The starting design is a 92-residue minibinder that lays its first two helices against an HMA domain-containing protein from Eubacteriales. Every structure and binding effect described here comes from computation, and none has been measured.

Target sequence: MAGSMTTTFRVGGLQDDQGRKEIEHNLIQIDGVEEVRVSLEDGTVDVRYDPEVIRREYLERTLNSLGYSPYVR

Starting design: SRELLRRAVERNAAGLEEMLRAGIDPDDVLTNAQWSLDNVADYLRVADDAEKAEAKRLLIRIIAVIERAGGGDEGREADRREFLRRAREIVQ

The predicted pose of the binder on its target:
């Protein structure tokens, strides 16, 4: 049952380094989040997390609360 | 904080418009719009009169996205109607 998942979110509106830092800061602090990688070039956020600790939907809501519109391919 | 909320709502409107242009699944568009509406509501609690007018203009853009995206799955149509009802009430 234990194990990490990685999900790539595409996010609209991510255009500068301030946005990258904001996303990294807010996601890395969530219990269960193990790694956050943001690509400005691709407009993506890669999150590695423990799905027994945190649900993907909470990550999405966190991104939206910062103003980004996440979706998964 | 009030400025952070304002920026978030601006990003929400622009992001939803981007999702619509990209042909993203209407159910995902609606979910993000529902969350964005909550952000708008939070902002309206602290905004001054000029900021409220701007937030309503942004919400009109969000409504337009949902109107253009159309319906998704059968079960989501009730959610879409409730979103539109609530959003239009706020804009009045």
């Amino acid at each position: 049952m234990a194990g990490s998942m990685t999900t790539t979110f595409r996010v609209g509106g991510l255009q500068d380094d301030q946005g990258r830092k904001e996303i990294e800061h807010n996601l890395i602090q969530i219990d269960g989040v193990e790694e956050v990688r943001v690509s400005l070039e691709d407009g993506t956020v890669d999150v590695r997390y423990d799905p027994e600790v945190i649900r993907r939907e909470y990550l999405e809501r966190t991104l939206n609360s910062l103003g980004y519109s996440p979706y998964v391919r | 904080s009030r400025e952070l909320l304002r920026r978030a709502v601006e990003r929400n409107a622009a992001g939803l418009e981007e999702m619509l242009r990209a042909g993203i699944d209407p159910d995902d568009v609606l979910t993000n719009a529902q969350w964005s509406l909550d952000n708008v509501a939070d902002y309206l609690r602290v905004a001054d009169d000029a900021e409220k007018a701007e937030a309503k203009r942004l919400l009109i853009r969000i409504i337009a996205v949902i109107e253009r995206a159309g319906g998704g799955d059968e079960g989501r149509e009730a959610d879409r109607r409730e979103f539109l009802r609530r959003a239009r009430e706020i804009v009045q």

The binder's helix 1 and the loop after it follow the target's L66 to Y71 stretch, with binder R11 also reaching target E22. From helix 2, binder W35 lies against the target helix bearing E60, R61 and N64. Each variant makes one swap in the parent sequence, meaning the best design so far.

Q: Binder N39, in helix 2, hydrogen-bonds to both the side chain and backbone of target N64. Does N39A make the modelled association less stable?

A: Yes, it is predicted to be less stable, and no reliable pose emerges. Alanine's methyl group cannot make those hydrogen bonds, which probably explains the loss.

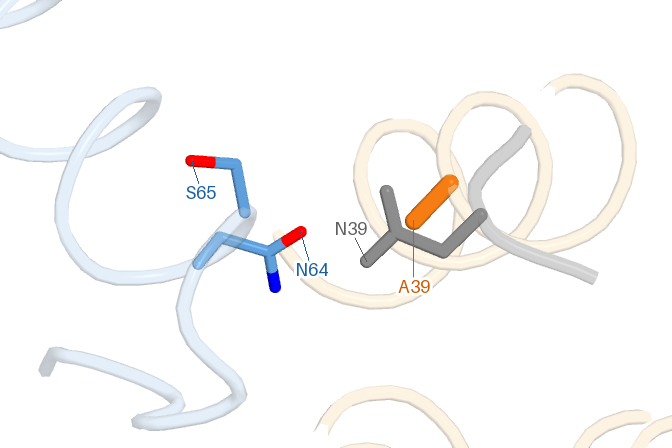
N39A beside target N64 and S65, with the old side chain in gray, the new one in orange and target residues in blue. Here and below, any dashes link polar atoms that lie close in one sampled model; the text follows the consensus of the predictions, so the two can differ.

Q: Is N39Y, replacing that same partner of target N64, likely to make the binder stickier?

A: No, it is predicted to be less sticky, and its placement is uncertain. Tyrosine can hydrogen-bond, but its hydroxyl sits beyond a bulky ring, presumably too far out to stand in for asparagine.

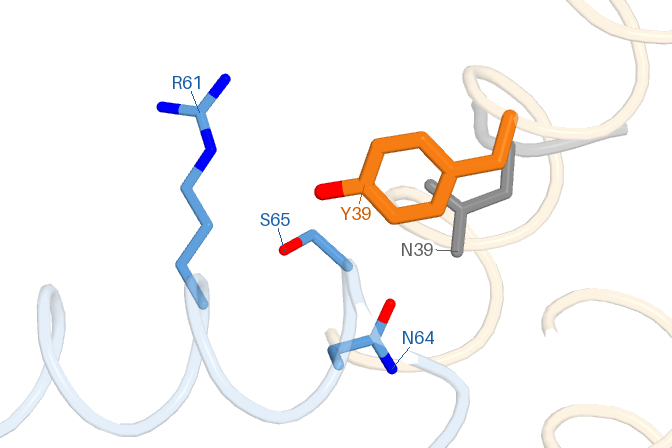
N39Y with target R61, N64 and S65.

Q: Binder L16, in helix 1, only grazes target S69. Does L16M weaken or strengthen the predicted grip?

A: Neither, the computed grip is essentially unchanged. Methionine brushes S69 just as lightly, so this looks like an even trade of nonpolar side chains. The parent keeps leucine.

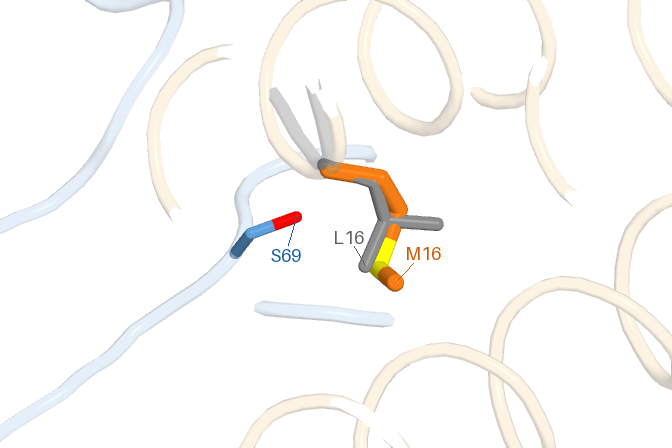
L16M with target S69.

Q: Binder G15, also in helix 1, makes only slight contact with target S69. What happens to binding if we go with G15L?

A: Predicted binding gets weaker, with no dependable docking arrangement. Glycine may be what lets the helix approach the target loop closely, leaving no room for leucine.

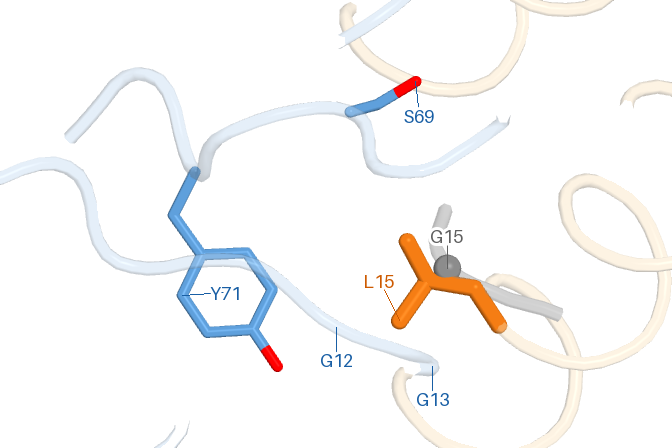
G15L among target G12, G13, S69 and Y71.

Q: Binder M19, in helix 1, rests on target S69 and Y71. In which direction does M19W push binding?

A: Nowhere; in the prediction it stays about level. Tryptophan keeps those contacts and adds target P70. The site seems to have room for a large, mostly nonpolar ring without rewarding it, and methionine stays.

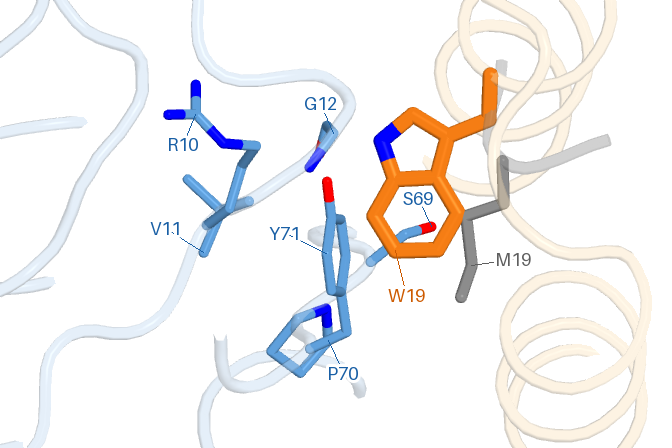
M19W near target S69, P70 and Y71.

Q: Binder N12, in helix 1, hydrogen-bonds to the backbone of target N64 and G67, and its own backbone also bonds to G67. Does the N12D variant gain or lose affinity relative to the parent sequence?

A: It loses predicted affinity, and the pose becomes doubtful. Aspartate has nearly the same shape, but its side chain cannot donate a hydrogen bond, and its negative charge would probably sit badly among backbone carbonyls.

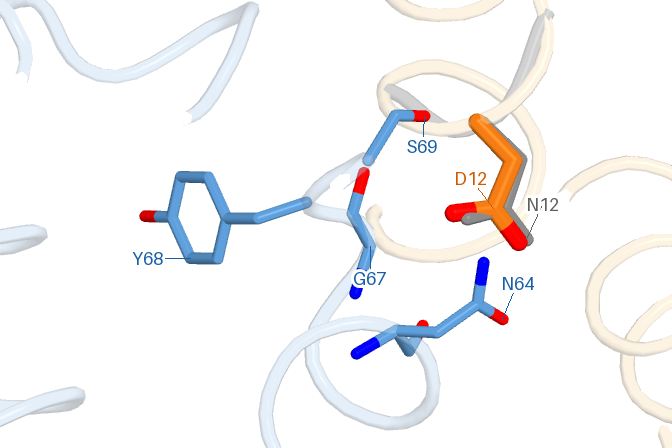
N12D, laid onto the earlier design's pose, with target N64, G67, Y68 and S69.

Q: Binder N32, in helix 2, leans on target S69 and hydrogen-bonds to target N64 and the backbone of P70. Does N32E make the association less stable?

A: Yes, the modelled association is less stable and has no trustworthy geometry. Glutamate is longer, charged and unable to donate to the P70 carbonyl, and any of these could be responsible.

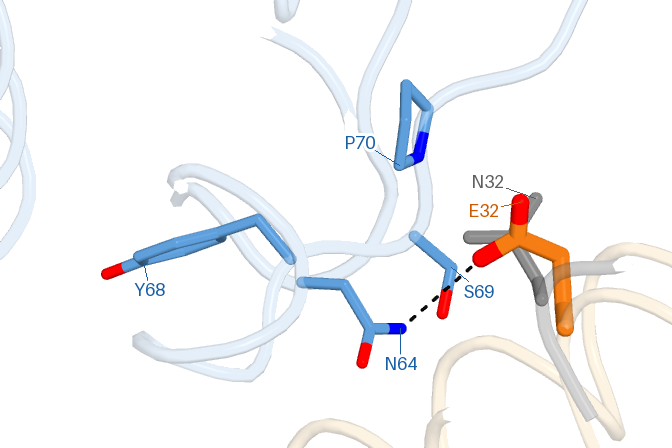
N32E with target N64, S69 and P70.

Q: Binder L4, early in helix 1, has no lasting contact with the target. Is L4R likely to make the binder stickier?

A: Yes, it is predicted to be stickier, and R4 joins the parent sequence. The arginine only skims target E22, so direct contact explains little. Attraction between opposite charges at a distance is a plausible contributor.

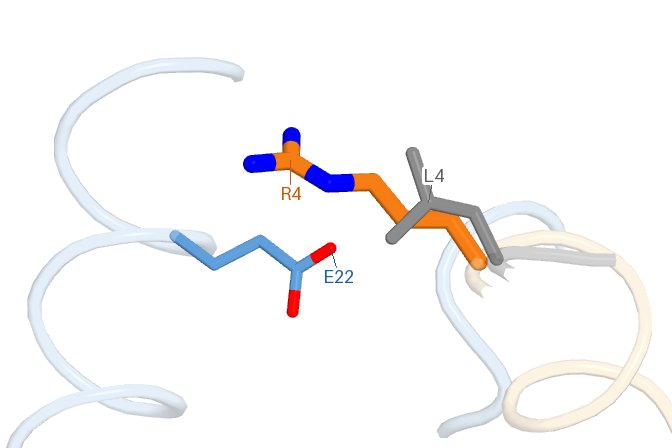
L4R with target E22.

Q: Binder R11, in helix 1, forms a salt bridge with target E22, hydrogen-bonds to the backbone of target L66 and lies along G67 and Y68. Does R11E weaken or strengthen the grip?

A: It greatly weakens the predicted grip, leaving no convincing pose. Reversing the charge would turn attraction to E22 into repulsion and remove the donor for L66, so R11 appears to be an anchor.

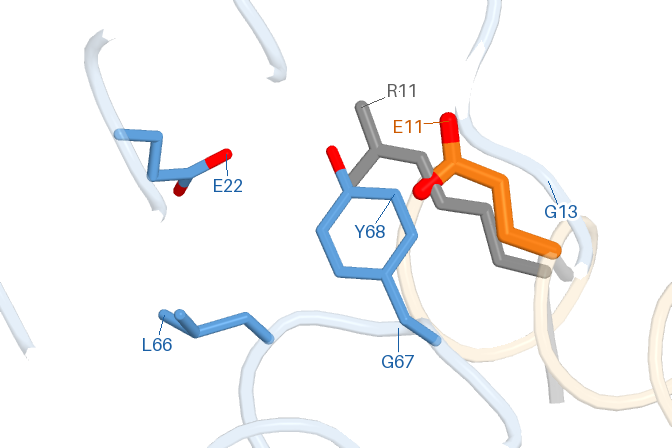
R11E with target E22, L66, G67 and Y68.

Q: Binder N39 still holds target N64 through hydrogen bonds. What happens to binding if we go with N39Q?

A: Computed binding gets weaker. Glutamine instead touches target S65 and bonds to its backbone, while binder N12 trades its bonds to target G67 for one to S69. The amide is retained, but one extra carbon apparently delivers it to a different partner.

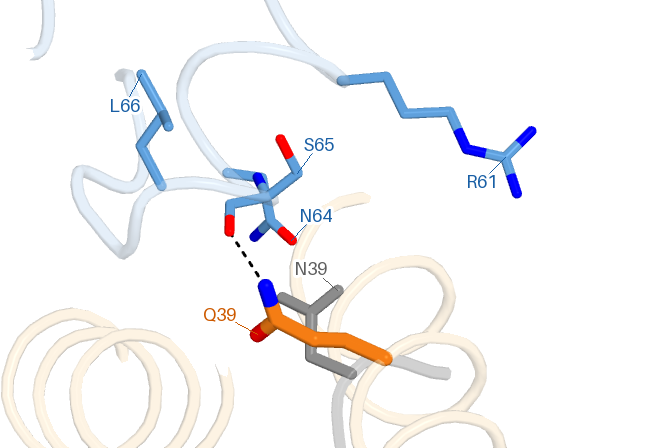
N39Q with target R61, N64, S65 and L66.

Q: Binder A8, in helix 1, nestles against target L66. In which direction does A8L push binding?

A: Sharply downward in the prediction, with no well-defined placement. Pairing leucine with leucine sounds attractive, but alanine probably fills the available space already, and a larger group would hold the helix away.

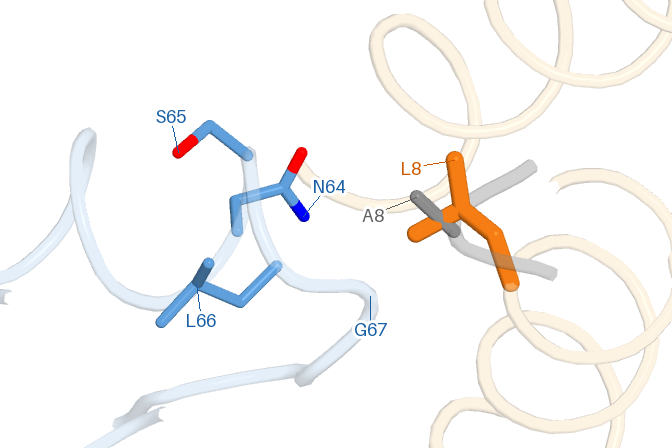
A8L with target S65, L66 and G67.

Q: Binder M19 still lies against target S69 and Y71. Does the M19Y variant gain or lose affinity relative to the parent sequence?

A: It loses predicted affinity. Tyrosine keeps those contacts and bonds to the backbone of target G12 and S69. Binder R7 gains a salt bridge with target E22, and binder R11 a bond to target Y68, but binder N12 and N32 both lose their bonds to target N64. Since tryptophan is tolerated, size alone is an unlikely cause; satisfying the hydroxyl may disturb bonds elsewhere.

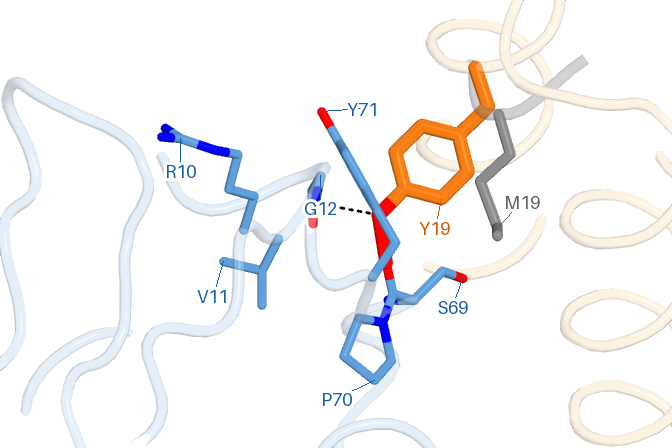
M19Y with target G12, S69 and Y71.

Q: Does N39I, another replacement for the binder asparagine bonded to target N64, make the association less stable?

A: Yes, the prediction is a less stable complex with an unsettled pose. Isoleucine is similar in size but nonpolar. Together with alanine, tyrosine and glutamine, it suggests that this position needs an amide at just asparagine's reach.

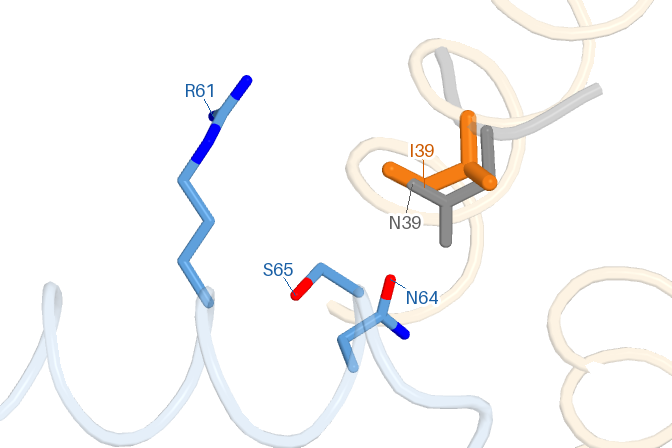
N39I with target R61, N64 and S65.

Q: Binder S36, in helix 2, sits at the fringe of target N64. Is S36D likely to make the binder stickier?

A: No, predicted stickiness is about the same, and serine stays. Aspartate gains a hydrogen bond to N64 while the backbone of binder N32 loses one, so the changes may cancel.

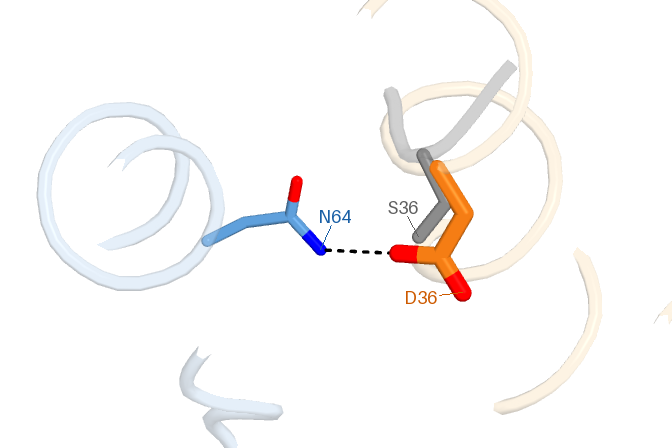
S36D with target N64.

Q: Binder I24, in the loop between helices 1 and 2, rests against target Y71. Does I24D weaken or strengthen the grip?

A: It greatly strengthens the predicted grip, and D24 enters the parent sequence. Aspartate hydrogen-bonds to Y71 and the pose shifts. Binder T31 now meets Y71 too, while binder R11 and N12 gain bonds to target Y68 and S69, respectively. In exchange, N12 gives up its bond to the target N64 backbone and its backbone-to-backbone bond with G67, and binder M19 leaves target S69. Tyrosine's hydroxyl is a natural partner for a carboxylate, though the gain may reflect the whole reseating.

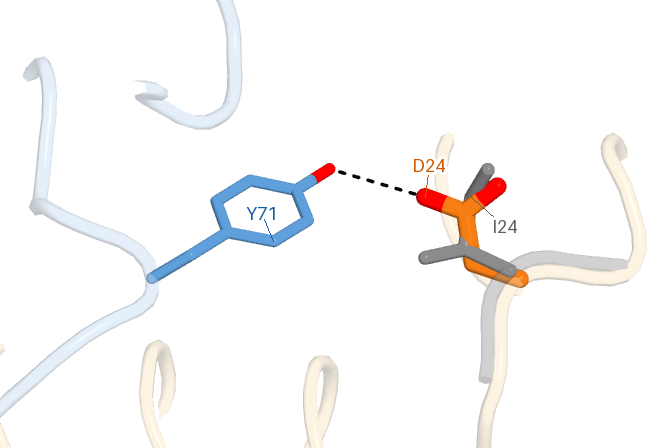
I24D with target Y71, the old binder laid onto the new pose.

Q: In this shifted pose, binder M19 lies against target Y71. What happens to binding if we go with M19Q?

A: Predicted binding gets much weaker. Glutamine still touches Y71, and binder N32 now does too. However, binder D24 loses its bond to Y71, binder T31 leaves target V72, and N32 loses its bond to the target P70 backbone. Methionine's nonpolar surface may support the tyrosine in a way that an amide cannot.

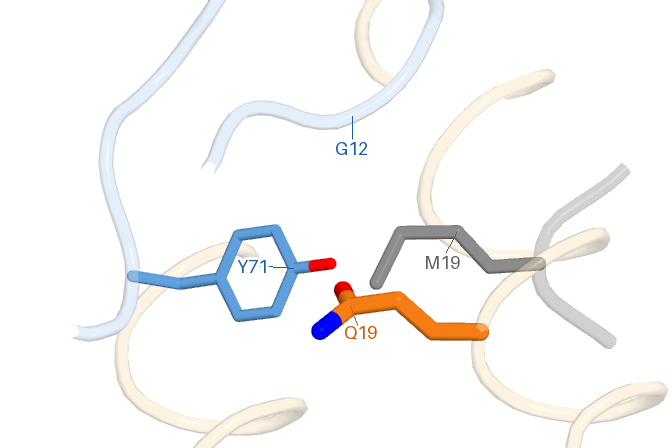
M19Q with target G12 and Y71.

The best design overall carries L4R and I24D. It is predicted to bind far better than the start, and its interface is modelled with confidence.

Final design: SRERLRRAVERNAAGLEEMLRAGDDPDDVLTNAQWSLDNVADYLRVADDAEKAEAKRLLIRIIAVIERAGGGDEGREADRREFLRRAREIVQ

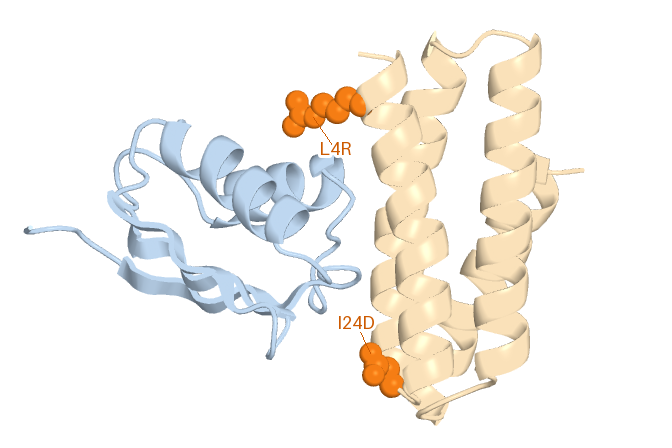
The final complex, with the target in pale blue, the binder in pale orange and the side chains that differ from the start as orange spheres.

What does this target want from a binder? The predictions favor positive charge facing target E22, where binder R7 and R11 form salt bridges and arginine at position 4 helps. They favor small residues at binder positions 8 and 15, and asparagines at 12, 32 and 39 to bond with the target's N64 to P70 stretch, largely through its backbone.

Around target Y71, they favor nonpolar methionine at binder position 19 and a hydrogen-bonding aspartate at 24. In the final model, binder W35 spreads across target residues from E60 to R73, and binder D38 pairs with R73, though neither is tested by a swap. Binder positions 16 and 36 tolerate the swaps tried.

The predictions argue against acidic side chains at binder positions 11, 12 and 32, leucine's bulk at 8 and 15, tyrosine or glutamine at 19, and every replacement tried for N39.